Engineer: A phenylalanine on one of the target's helices lies in the middle of this site, with binder side chains gathered around it. The target is a DUF4760 domain-containing protein from Flavobacterium, and the starting design is a 73-residue minibinder.

Target: MFSNVSWSSYLTIVAFFVLAWYTYLIFRYYRKNVQDLFKNKIKYPYRKEEFSSGPFSEFKESFSTLEDAEELYNKILTVFTESDTGGLSKAAFKNYIRFILLEYTFVKQSAIRGKINTLAVLESAKYPELLLTSAEMDTLWEEEN

Starting design: SEEEKEEALELLDRIAENFLESMVNIRIALNRAGREAGSEEEREAVRRAKEAANVAVPPFLPIFFFLRPAVLQ

Here is the predicted structure of the unmutated complex.
């Protein structure tokens, strides 16, 4: 069937699946948001099992800032997994992290920022292609570099 | 065609980099609009736009998951 596949035919098939997948996810995310009004938060088993005591419990920040910090950490872990699985370049990976960090202004301005940096650098050790230094991670918080 | 594989991989990497850079710029612009919003309606519109942007990025990466391995083969 595809023994003599041209790039044109392959790209057409992939583009179709990509569009269908993206459309499906958009509709699913809208329905998920509505369904979340009827159900509790989705569990984060990886975080709960590995960080049951909360990695930020040592800080005297507000409950909302601590909750945001935990959410941010879980998103960072997901970004590492997705970037590694998808084969993203380090530049793309760093922009993905920047995109996520820009949402968490209160964490950026808190004492927790340093802990987030430390945890992200530690996690990067698992992914040689995505290895971060503390300086690199800290610069990703800023809107302009 | 090793040259063609290398060129295709570079194109895919550049597309992913450009998409994520655009999303960062959009988030920065939305943050500025939120700081400059003069009404609750404007702040709500900014919040909805930020939520939409947060939803859009994760679906893009599965596209990359399908294309990149295919090029490597």

How do they meet?

Analyst: That phenylalanine is the target's F99. The binder's first helix runs across it and the nearby A92, Y96 and L102, while the second reaches from F99 to the target's G86–L88 stretch. Every structure here is computed rather than measured, as is each verdict on whether binding rises, falls or holds. Each change is made to the binder and compared with the baseline, the best design so far.

Engineer: In the first helix, I28 rests against the target's L102 and E143. What does I28R do?

Analyst: It gives a poorer predicted binder, so isoleucine stays. Arginine might seem a natural partner for E143, but no reliable pose emerges, leaving the cause unclear.

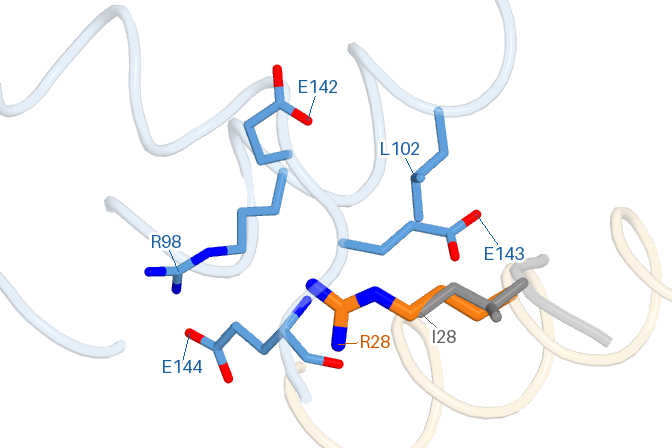
I28R near the target's L102 and E143, with the old side chain gray, the new one orange and target residues blue. These views use one predicted model apiece and draw its polar contacts as dashes; a bond that most other predictions lack is treated as absent in the text.

Engineer: Its neighbor R27 lies against the target's F99, L102 and E103 and hydrogen-bonds to the F99 backbone. And R27M?

Analyst: Predicted binding is stronger, and this becomes the baseline. Methionine gives up the hydrogen bond but touches the same residues, while binder E17 gains a backbone hydrogen bond with the target's N95. A long, nonpolar chain probably suits the greasy F99 and L102 surface without the cost of partly burying a charge.

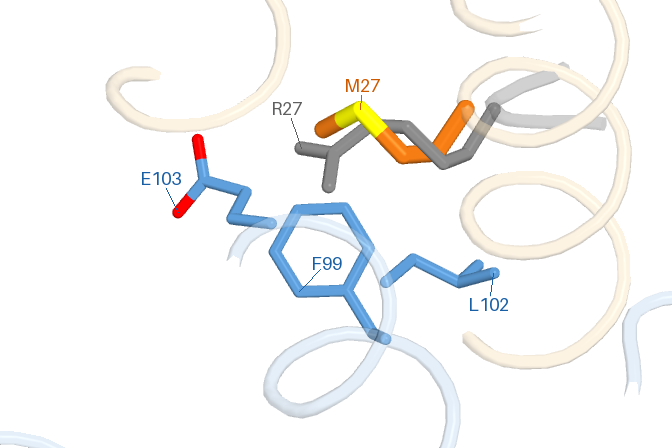
R27M with the target's F99, L102 and E103.

Engineer: In the second helix, R68 leans on the target's G87. How does R68Y fare?

Analyst: It scores below the baseline and is dropped. Tyrosine finds no lasting contact, the binder shifts, and its F65 leaves the target's L88. Glycine offers mostly backbone, which may suit a flexible hydrogen-bond donor better than a ring.

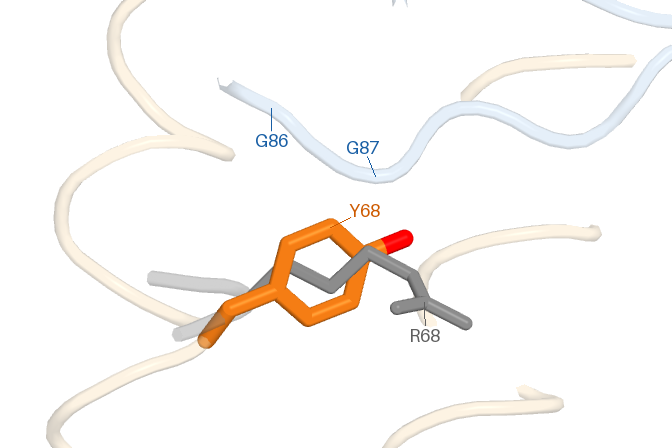
R68Y beside the target's G86 and G87.

Engineer: E21, in the first helix, only grazes the target's N95. What about E21Y?

Analyst: That is predicted to be strongly deleterious, so glutamate remains. There is no dependable pose, and such a faint original contact doesn't explain the drop.

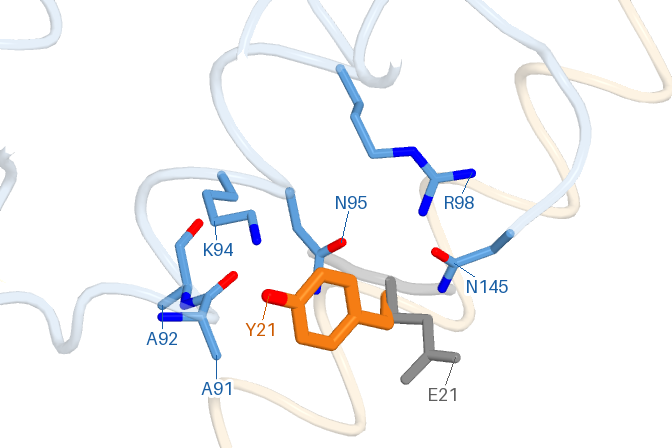
E21Y laid onto the earlier pose, near the target's K94, N95 and R98.

Engineer: What if R68, against the target's G87, is shortened with R68V?

Analyst: Predicted binding is much weaker, and the change is discarded. The binder has no trustworthy placement. Valine may lack the reach and polarity to engage that loop, and it is also a poor helix former.

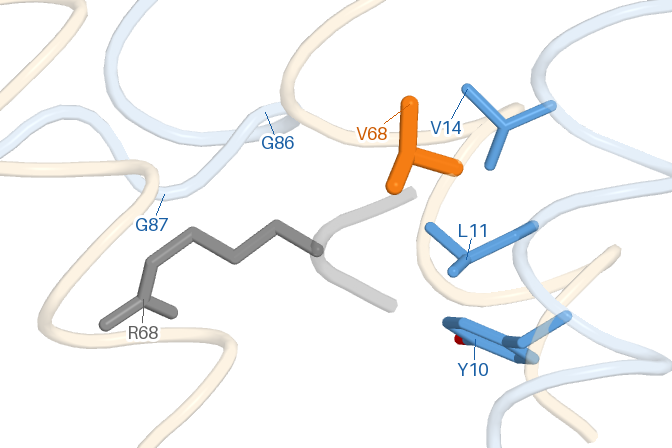
R68V laid onto the earlier pose, near the target's V14, G86 and G87.

Engineer: Take L20F+F66V. In the first helix, L20 touches the target's A92, N95 and Y96; in the second, F66 has no consistent target contact.

Analyst: The pair makes a better predicted binder and is carried forward. F20 keeps leucine's partners and also reaches the target's L88, though binder E17 loses its bond with N95. V66 stays out of contact. The ring plausibly fills a hydrophobic patch more fully, but neither change is tested alone, so the credit can't be assigned.

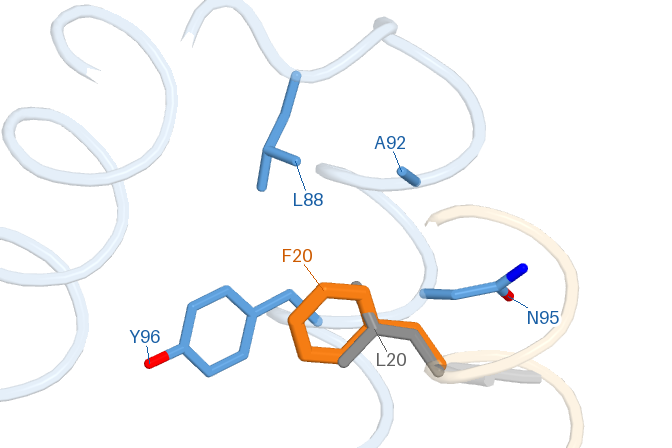
L20F with the target's L88, A92, N95 and Y96.

Engineer: And I28K+F65R? I28 meets the target's L102 and E143, and F65, in the second helix, meets its E82 and G86.

Analyst: Together they are predicted to be neutral, and neither is kept. K28 holds the same neighbors and hydrogen-bonds to the E143 backbone, while R65 lies on the target's T85 and G86. The pose moves, and binder R35 loses its salt bridge to E143, so gains and losses may cancel. Positive charge alone is unlikely to explain I28R.

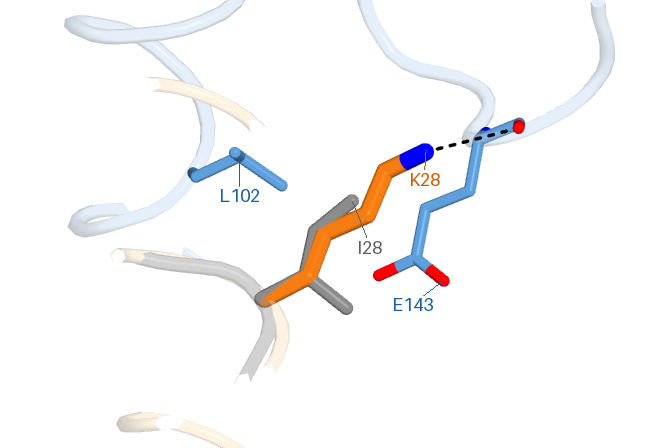
I28K with the target's L102 and E143, the old binder laid onto the new pose.

Engineer: L11, early in the first helix, makes no regular contact with the target. Does L11V matter?

Analyst: It scores level with the baseline, which stands. Valine is likewise out of contact, which probably explains it, although binder A70 now touches the target's Y10.

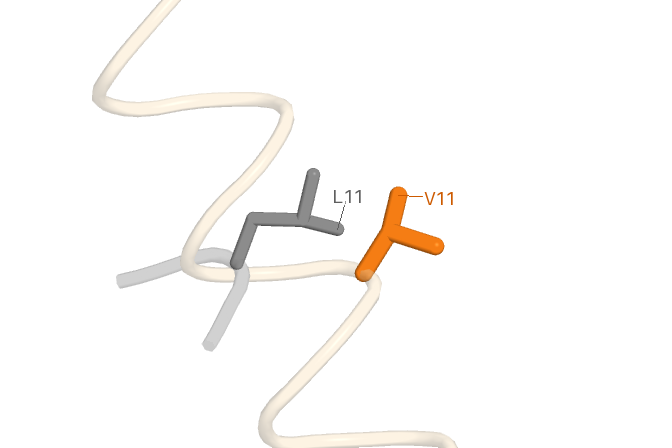
L11V, with no target residue close enough to draw.

Engineer: E21 still just brushes the target's N95. How is E21Y on the present baseline?

Analyst: It is again a far poorer predicted binder and is set aside, with no convincing pose. A bulky ring might crowd the interface edge, or the negative charge might matter, but the contacts can't decide.

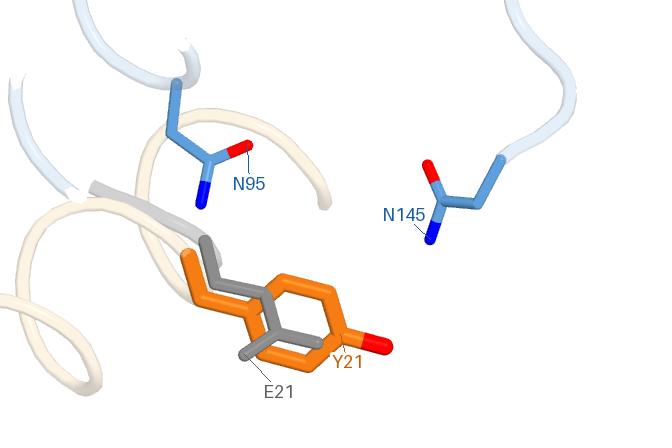
E21Y laid onto the earlier pose, near the target's N95 and N145.

Engineer: Consider A53M+R68F, both in the second helix. A53 sits against the target's F99, and R68 against its G87.

Analyst: That design scores far below the baseline, so both are left behind. It yields no credible pose. Methionine could crowd F99, and phenylalanine can't hydrogen-bond to the loop; either or both might be responsible.

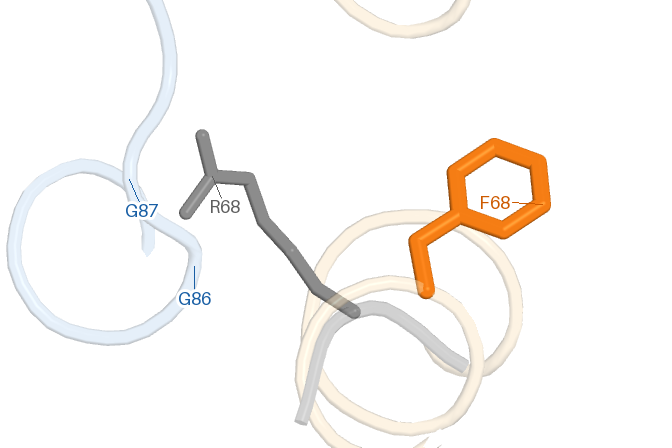
R68F beside the target's G86 and G87.

Engineer: F64, in the second helix, rests on the target's L88. What happens with F64Y?

Analyst: Predicted binding is about the same, and phenylalanine stays. Tyrosine also rests on L88, so the ring seems to do the work, with room for a hydroxyl.

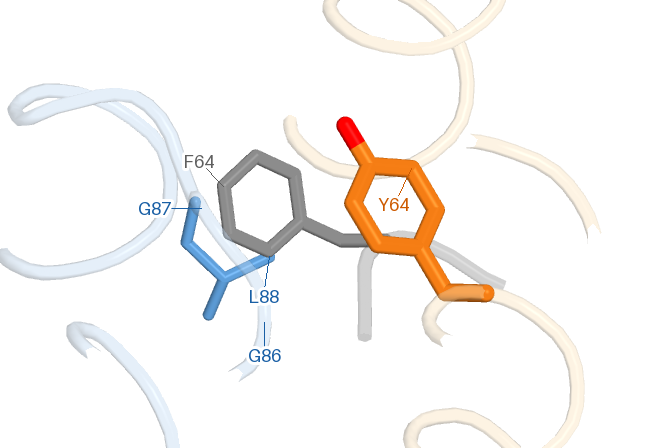
F64Y with the target's G86, G87 and L88.

Engineer: N54, in the same helix, touches the target's F99 and hydrogen-bonds to its E103. And N54K?

Analyst: The change is predicted to be neutral and isn't adopted. Lysine still touches F99 and forms a salt bridge with E103, but binder M27 loses E103, A53 loses F99, and P59 loses the target's W21. Those losses may offset the bridge, and exposed charge pairs often add little.

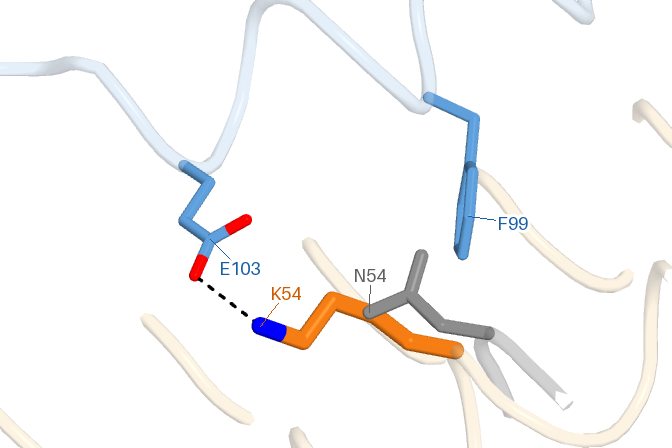
N54K with the target's F99 and E103.

Engineer: F20 spans the target's L88, A92, N95 and Y96. What does F20I give?

Analyst: A much poorer predicted binder, so F20 is retained. Isoleucine misses L88 and the pose shifts, taking binder F64 off L88 and E17 off the target's A91. Being hydrophobic is apparently not enough; reach and shape seem to count too.

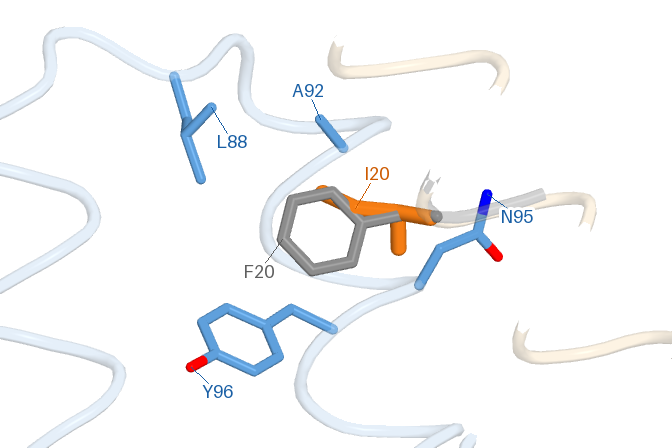
F20I with the target's L88, A92, N95 and Y96, the old binder laid onto the new pose.

Engineer: P59, within the second helix, touches the target's W21. How about P59T?

Analyst: It scores far above the baseline and takes its place. Threonine has no persistent target contact, but binder L61 now meets the target's L88. The effect is probably indirect: proline lacks the backbone hydrogen that helices use for bonding, so replacing it may let this helix settle better.

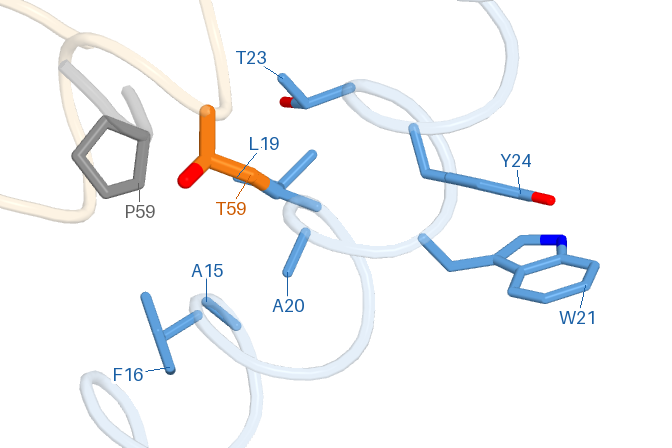
P59T near the target's L19, A20, W21 and Y24.

Engineer: With T59 present, F64 still lies on the target's L88. What does F64Y do here?

Analyst: Predicted binding is essentially unchanged, and the baseline holds. Tyrosine keeps L88 while binder L61 loses it, suggesting that L61's contact alone doesn't account for the gain from P59T.

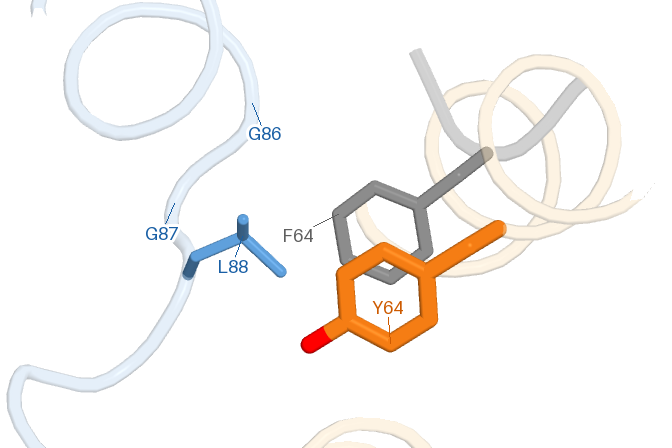
F64Y beside the target's G86, G87 and L88.

Engineer: M27 covers the target's F99, L102 and E103. What about M27N?

Analyst: It is predicted to be deleterious, and methionine stays. Asparagine touches F99 and L102 and hydrogen-bonds to E103, but binder N54 loses its own bond to E103, and A53 leaves F99. As with arginine, a hydrogen bond here seems worth less than nonpolar coverage.

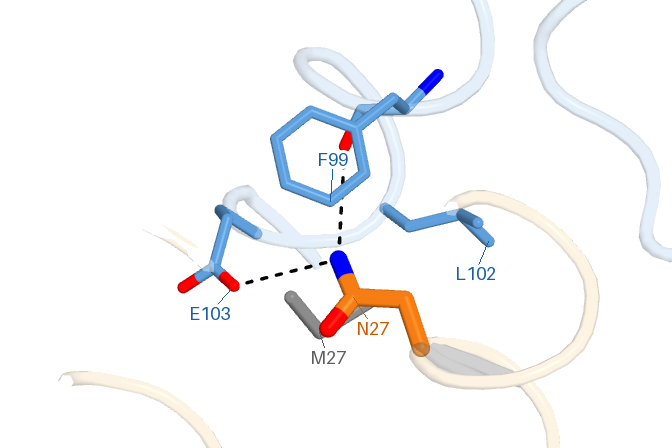
M27N with the target's F99, L102 and E103, the old binder laid onto the new pose.

Engineer: Back at F20, on the target's L88, A92, N95 and Y96, how does F20H do?

Analyst: Predicted binding is far weaker, so it isn't kept. The binder moves, and histidine holds only N95 and Y96. Its smaller, polar ring is probably a poor match for L88 and A92.

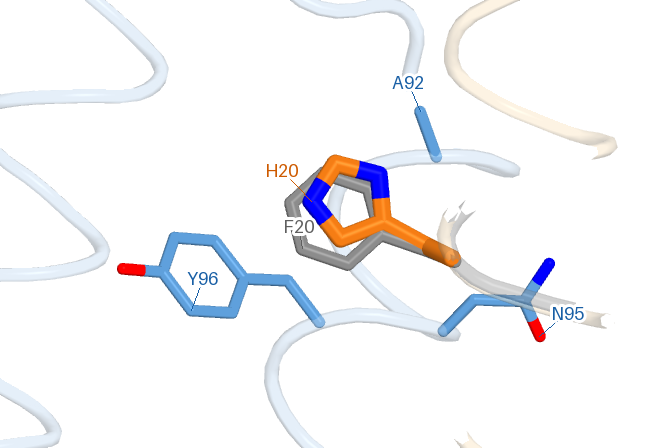
F20H with the target's A92, N95 and Y96, the old binder laid onto the new pose.

Engineer: And F20Y, on that same patch?

Analyst: It scores far below the baseline, which keeps phenylalanine. Tyrosine touches the same residues, though the pose shifts, so the contacts alone don't explain it. The hydroxyl may lack room or a bonding partner here, unlike at binder position 64.

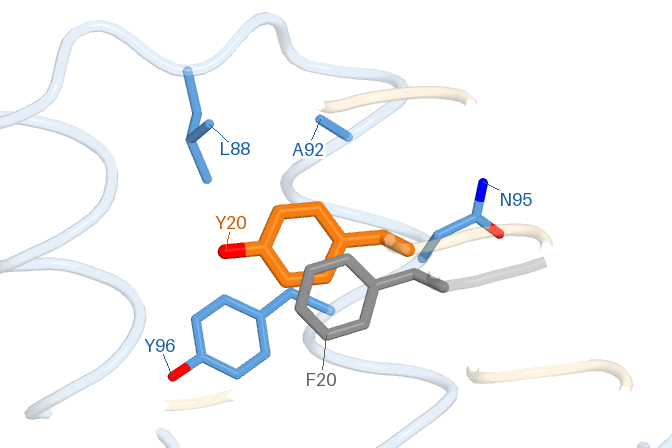
F20Y with the target's L88, A92, N95 and Y96.

Engineer: Which design comes out best overall?

Analyst: The one carrying L20F+R27M+P59T+F66V. It is a far better predicted binder than the start, and its interface is modelled with confidence.

Final design: SEEEKEEALELLDRIAENFFESMVNIMIALNRAGREAGSEEEREAVRRAKEAANVAVPTFLPIFFVLRPAVLQ

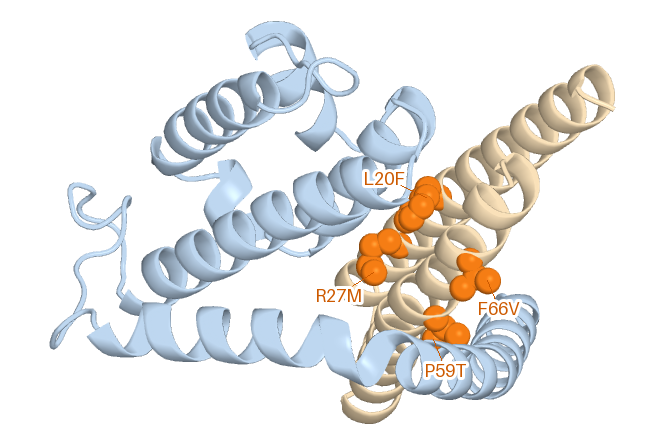
The final complex, with the target pale blue, the binder pale orange and the side chains that differ from the start as orange spheres.

Engineer: So what does this target want from a binder?

Analyst: The predictions favor nonpolar coverage of the target's L88, A92, Y96, F99 and L102. Phenylalanine suits binder position 20 and methionine suits 27, with M23, V24, A53 and V57 also surrounding F99. At 64, either phenylalanine or tyrosine serves against L88. Threonine is favored over proline at 59, probably for the helix's sake.

Around the edge, the modelled binder pairs E17 with the target's S89, N31 with the L102 backbone, R35 with E143, N54 with E103, and R68 with the G87 backbone. Of these, only 54 and 68 are varied: lysine is tolerated at 54, while arginine is preferred at 68.

The predictions argue against isoleucine, histidine or tyrosine at binder position 20, tyrosine at 21, arginine or asparagine at 27, arginine at 28, and tyrosine or valine at 68.